# Reshaping a minibinder for a Paenibacillus Appr-1-p processing protein

Our target is an Appr-1-p processing protein from Paenibacillus, possibly a single domain of it: MTIQIVNGDLLEASEDILGHQVNCQGVMGSGIAKILRDRYPSLYPEYKKYCDQYTPDGLLGHCQLVQTGAKYTANLFGQLNYGRSKIRYTDYAALEQALTTLKTEAQAKGLSVALPYNIGCGLANGEWSVVEEMIGKVFADYEVTLYKI

Our starting binder has 92 residues: QSLFERLLRDPSLRDLYEDMSTHLRRTLRSTGELAPGDGLDSSQERALRAMFVYYAPKIQRGESSEEDFFFLFGDIMQDPEARREFLAAAAQ

Predicted complex (target, then binder):
């Protein structure tokens, strides 16, 4: 078994890396991104600095690992834009690439990984059945914990 | 000091303005309307400041939320016609 689901707050997770999906426009204005930005003062400046090295399209599929206190936060560039419309902002290929990079780096460093349950499926309108299957494939040989409120 | 400068003393509103500025620059670079490394021109800056000065006091008074404004601005940046109208209003 490679996916564990825990009822709890991601910000209270015991894992070494907290992952979340980010847009490629260089802003963290809503959802879990805003919460993490407020919690970890270093997160947003590092995210912006990283974004400035690329065009928006050039960021799709990237995973940026940022040291945030005693943990890491992984910015997963799984969507180009953000919004409240009913279109799907989550780019499945980009999210899979970002998750693959996260898993590879975490495994190489022996670091545990936590993700929010429904990652990419809230305001970004991804389908959880698709994303959950994707996570299962990427983390087939390495454990990941999903935090569900 | 101007109203704009006073509003930027609030760290939350300063972050909001930085987000607006970042998003507009990245959008204009994607369309080729702004060269890599260039800052916004005076007309583009006026458009940002005008919108910010209009909405930021409403946020401070609780009449609007930062999140609602964040999504409104994002919608404008994603819509070429709305973006052109936003920028054109400041050119007048």
């Amino acid at each position: 078994m490679t996916i564990q689901i825990v009822n709890g707050d991601l910000l209270e997770a015991s894992e070494d890396i907290l992952g979340h999906q980010v847009n490629c426009q260089g802003v963290m204005g809503s959802g879990i991104a805003k919460i993490l930005r407020d919690r970890y003062p270093s997160l947003y400046p590092e995210y912006k600095k990283y974004c400035d090295q690329y065009t928006p399209d050039g960021l799709l599929g990237h995973c940026q690992l940022v040291q945030t206190g005693a943990k890491y936060t992984a910015n997963l560039f799984g969507q180009l834009n953000y919004g409240r419309s009913k279109i799907r902002y989550t780019d499945y290929a980009a999210l899979e690439q970002a998750l693959t990079t996260l898993k590879t780096e975490a495994q190489a460093k022996g670091l545990s990984v936590a993700l929010p349950y429904n990652i990419g499926c809230g305001l970004a309108n991804g389908e959880w059945s698709v994303v959950e299957e994707m996570i299962g494939k990427v983390f087939a040989d390495y454990e990941v914990t999903l935090y569900k409120i | 000091q101007s109203l704009f400068e006073r509003l930027l003393r609030d760290p939350s509103l300063r972050d909001l303005y930085e987000d607006m500025s970042t998003h507009l620059r990245r959008t204009l670079r994607s369309t080729g309307e702004l060269a890599p490394g260039d800052g916004l021109d005076s007309s583009q800056e006026r458009a940002l400041r005008a919108m910010f000065v209009y909405y930021a006091p409403k946020i401070q008074r609780g009449e609007s939320s930062e999140e609602d404004f964040f999504f409104l601005f994002g919608d404008i940046m994603q819509d070429p016609e709305a973006r052109r109208e936003f920028l054109a209003a400041a050119a007048q």

The site is mostly loops, around target residues C24 to G31 and N81 to R84, with helices supplying R37, Y44, K48 and P56. The binder meets it with helices 2 and 4. Every structure and outcome you will meet is computed, and none has been tested experimentally. Each step modifies the best design so far.

## R26->K + E66->R

If R26->K + E66->R is applied, binding is predicted to fall sharply. Binder R26, in helix 2, hydrogen-bonds to the backbone of target C24, C51 and Y54, while binder E66 only grazes target K34. The variant finds no reliable pose. Lysine may be unable to match arginine's branched hydrogen bonding, but we cannot separate the two substitutions.

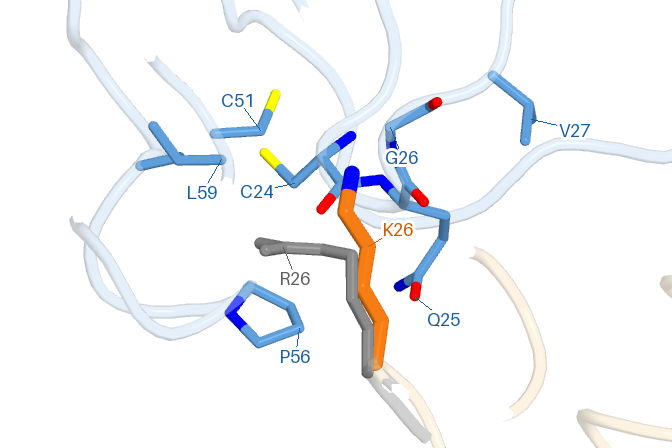
R26->K laid onto the earlier pose near target C24, C51 and P56, with the old side chain gray, the new one orange and target residues blue. In every panel, a dashed line is a polar contact in that particular model; the text counts only contacts that most of the models share.

## D38->S

For D38->S, the predicted binding outlook is strongly positive. This binder loop position makes no lasting target contact with either side chain. Elsewhere, binder D15 now rests against target R37, but the contacts do not explain so large a gain. We carry S38 forward.

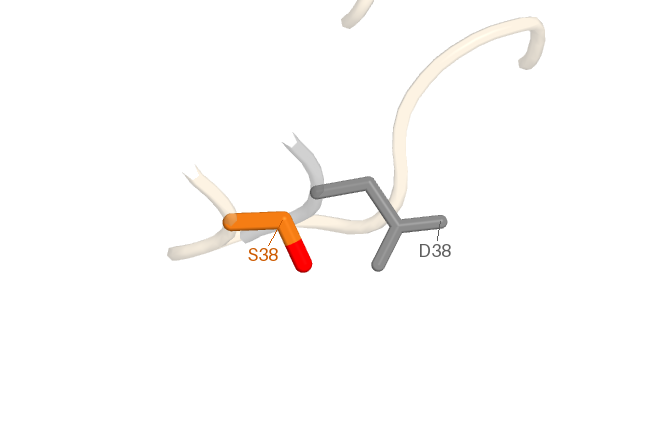
D38->S in the binder, with no target residue close enough to draw.

## R25->Y + F70->Q

With R25->Y + F70->Q, the modelled binder holds the target much less tightly. Binder R25 gives up its salt bridge to target D52. In helix 4, F70 lies across target V27, G29, S30 and Y82, a surface that glutamine only skims. Losing that broad ring is a plausible cause, though the salt bridge may matter too.

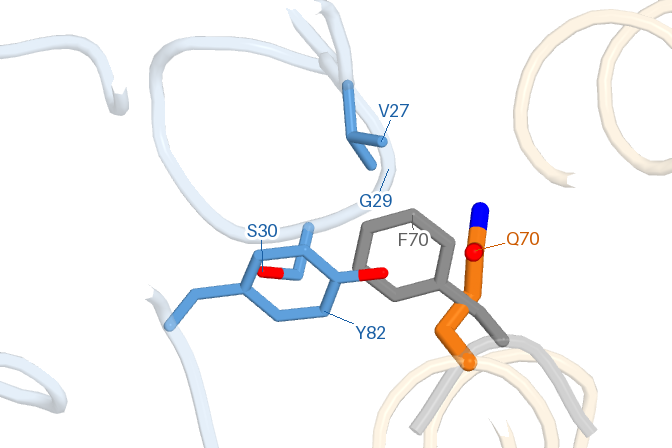
F70->Q beside target V27, G29, S30 and Y82.

## D15->R + R25->D

If we apply D15->R + R25->D, predicted binding stays about level. Binder position 15 trades a salt bridge with target R37 for one with target D38, and now sits near a like charge in R37. Binder D25 sheds both the attraction to target D52 and the repulsion from K48. These trades may roughly cancel, and we keep neither substitution.

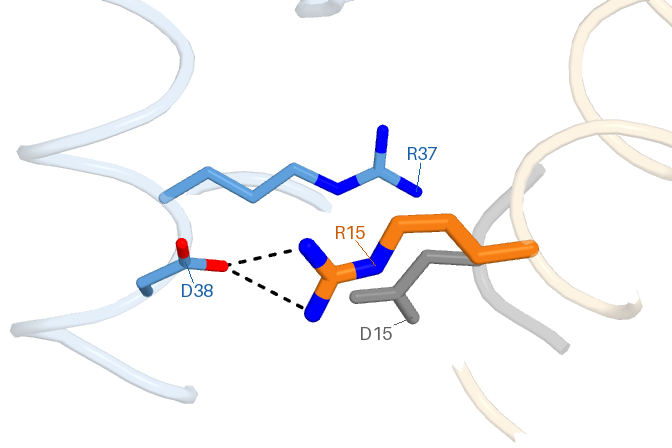
D15->R beside target R37 and D38.

## E18->A + F70->D

The computed outlook for E18->A + F70->D is strongly negative. Alanine removes the side chain with which binder E18 touches target Y44 and pairs with K48. Aspartate puts a charge where binder F70 covers a largely nonpolar patch, which is probably costly. No dependable pose emerges, and either substitution could contribute.

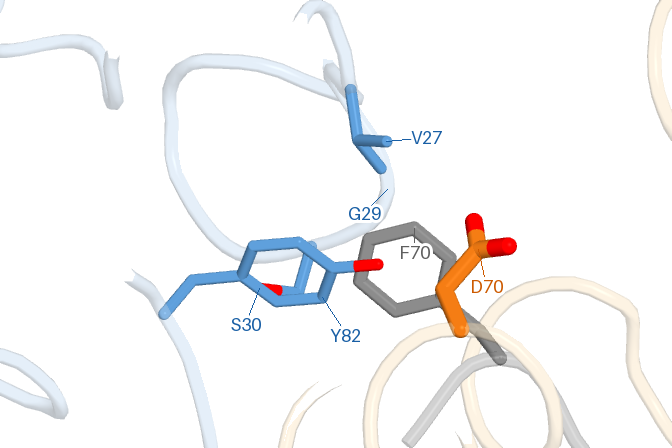
F70->D beside target V27, G29, S30 and Y82.

## R29->K + F70->H

With R29->K + F70->H, the binder appears, in the prediction, to bind far less tightly. Binder position 29 stays clear of the target. H70 still touches target V27 and G29 and makes a backbone hydrogen bond with Y82, but no longer packs against S30 or Y82. A smaller, more polar ring seems a poor replacement, although it is not tested alone.

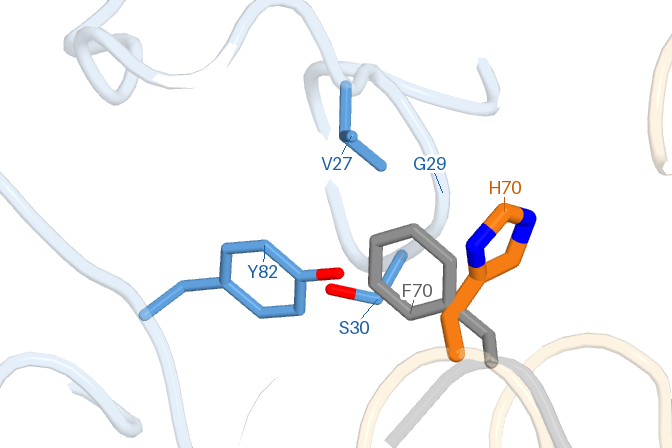
F70->H beside target V27, G29, S30 and Y82.

## M20->Q + F71->L

If M20->Q + F71->L is applied, binding is expected to rise. Binder position 20 has no persistent target contact before or after. In helix 4, L71 keeps phenylalanine's contacts with target G83, R84 and L123 while releasing S30 and Y82. Binder F70 now reaches target M28, and binder T22 reaches V27. Perhaps the smaller side chain lets its neighbours settle, but Q20 may share the credit. We keep both.

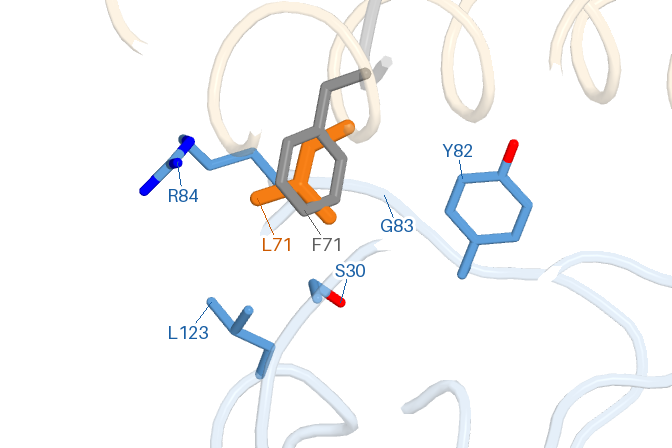
F71->L among target S30, Y82, G83, R84 and L123.

## R26->E

For R26->E, the modelled outlook is sharply negative. Binder position 26 loses its hydrogen bonds to the backbone of target C24, C51 and Y54, along with its packing against Q25, C51 and P56. Glutamate cannot donate hydrogen bonds to backbone carbonyls, and it brings a like charge near target D52. This single substitution points to arginine as an anchor.

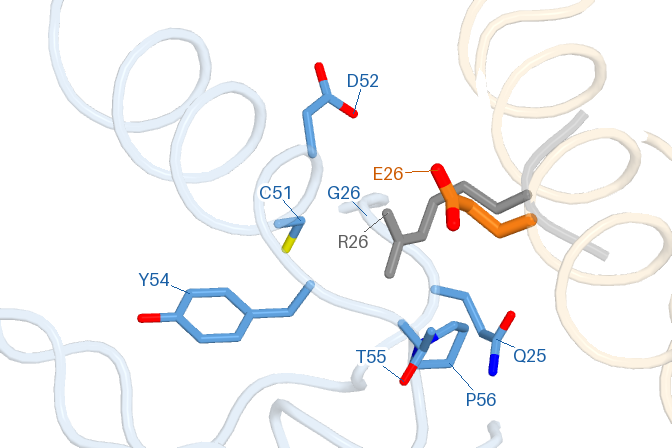
R26->E near target Q25, C51, D52, Y54 and P56.

## S30->M + E67->D

With S30->M + E67->D, the computed grip on the target is much weaker. Binder M30 touches target P56, just as serine does. In helix 4, binder D67 still touches target S30 but loses glutamate's hydrogen bond to the G31 backbone, presumably because it is shorter. Binder D68 also loses its salt bridge to target R84, while D75 gains one.

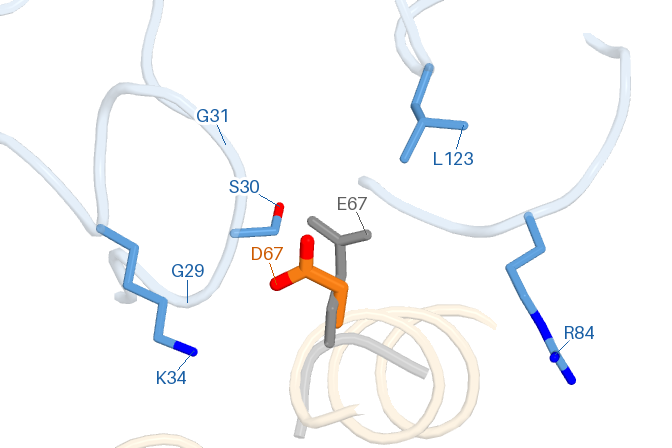
E67->D near target S30, G31, K34 and R84.

## D15->P + T27->D

If D15->P + T27->D is applied, predicted binding drops steeply. Binder D15 and T27 only brush target R37 and Q25, respectively, yet the variant has no trustworthy pose. Proline could disturb helix 2, or the new charge could be poorly accommodated. The old contacts do not tell us which.

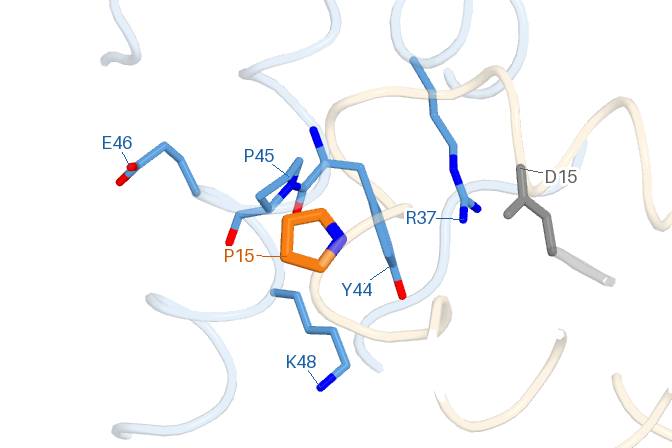
D15->P laid onto the earlier pose near target R37, Y44 and K48.

## E67->D + G74->Q

The predicted outlook for E67->D + G74->Q is strongly negative. We again shorten the binder side chain that reaches target G31, and we add bulk where binder G74 lies just beside target Y82. Crowding is possible, but with no convincing pose it remains a guess.

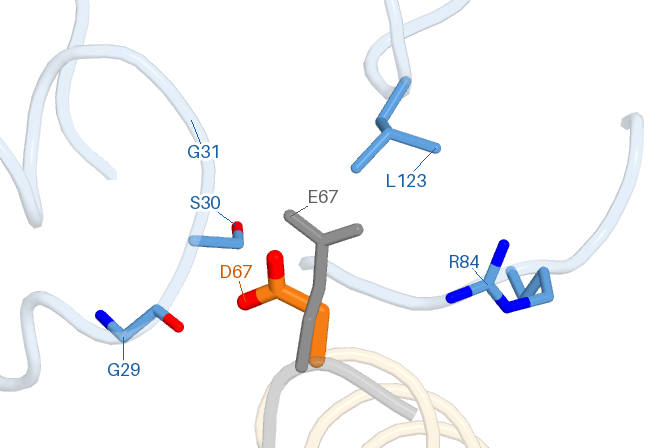
E67->D laid onto the earlier pose near target S30, G31 and R84.

## L71->I

With L71->I, the binder is predicted to bind far less tightly. Binder I71 still meets target G83 and R84 but loses L123. Isoleucine branches closer to the backbone than leucine, so shape probably matters here, beyond hydrophobicity alone.

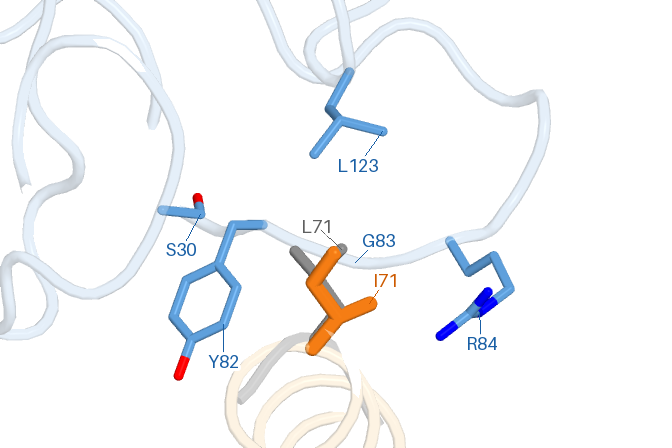
L71->I near target G83, R84 and L123.

## E67->R + F73->V

If we apply E67->R + F73->V, binding is expected to fall steeply, and the pose becomes uncertain. Arginine at binder position 67 cannot accept a hydrogen bond from the target G31 backbone, and target R84 may repel it. Binder F73 only grazes target Y82, but shrinking it could unsettle the binder's own packing.

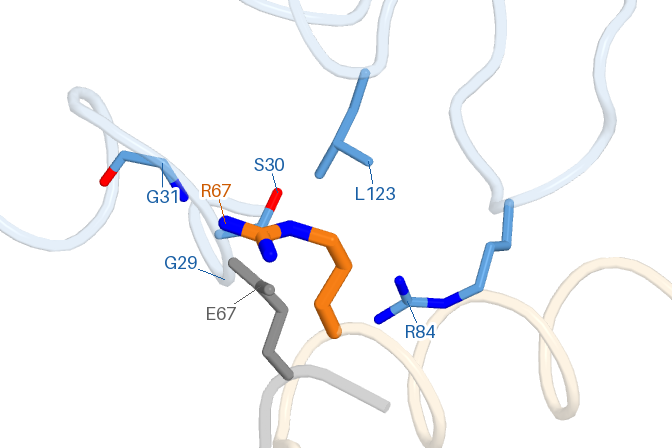
E67->R laid onto the earlier pose near target S30, G31 and R84.

## E67->D

For E67->D alone, the computed outlook is negative. Binder D67 keeps its contact with target S30 and gains a salt bridge to K34, but misses the G31 backbone. Target R84 again switches partners, from binder D68 to D75. The new charge pairs apparently do not make up for glutamate's reach. This predicted loss is milder than with S30->M or G74->Q alongside, suggesting that each adds a cost.

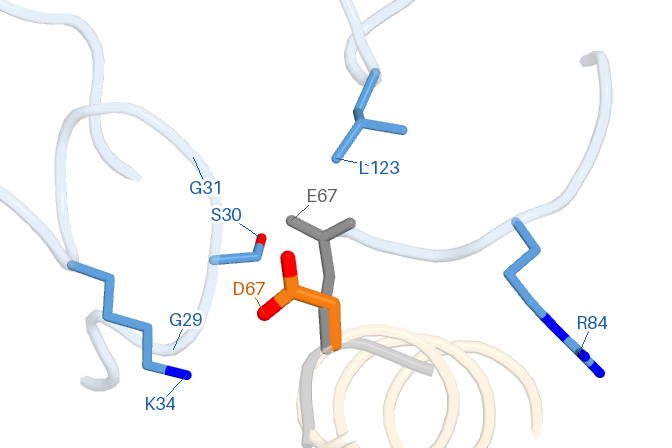
E67->D near target S30, G31, K34 and R84.

## L7->F + Q78->A

With L7->F + Q78->A, the binder appears in the model to bind more tightly. Binder position 7, in helix 1, stays away from the target. Binder A78 still touches target N81 but gives up glutamine's hydrogen bonds to Y89 and the Y82 backbone, while binder H23 gains one to target Q25. The contacts do not clearly explain the gain or assign it to either substitution. We keep both.

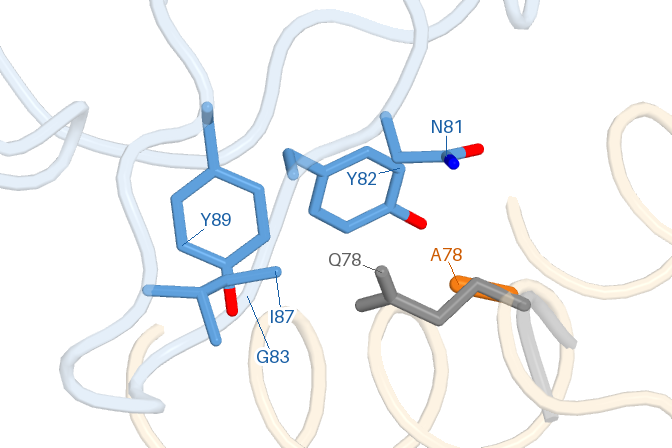
Q78->A near target N81, Y82 and Y89.

## What this target wants

The best design overall carries L7->F + M20->Q + D38->S + F71->L + Q78->A, with a confidently modelled interface and a large predicted gain over the start.

Here is its sequence: QSLFERFLRDPSLRDLYEDQSTHLRRTLRSTGELAPGSGLDSSQERALRAMFVYYAPKIQRGESSEEDFFLLFGDIMADPEARREFLAAAAQ

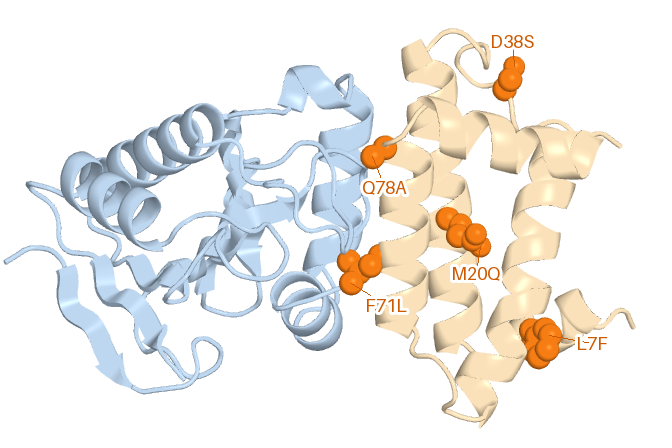
The whole final complex, with the target pale blue, the binder pale orange and the changed side chains as orange spheres.

On binder helix 2, the predictions favor arginine at 26, bonding to the backbone of target C24, C51 and Y54 and pairing with D52. Around it, binder D19 pairs with target R37, T22 packs against V27 and K48, and H23 hydrogen-bonds to Q25 and Y82, though none of these is varied.

On helix 4, they favor glutamate at 67, long enough to reach target G31, and leucine at 71, shaped to meet L123. A large nonpolar ring at 70 seems suited to the target surface formed by V27 to S30 and Y82, although every replacement comes with a second substitution. Binder D75 hydrogen-bonds to target R84 and Y89, and alanine suffices at 78. Away from the interface, serine is favored at binder position 38, for reasons the contacts leave open.

The predictions argue against a negative charge at binder position 26, a shorter acid at 67 and isoleucine at 71. With less certainty, they also discourage polar residues at 70, bulk at 74 and proline in helix 2.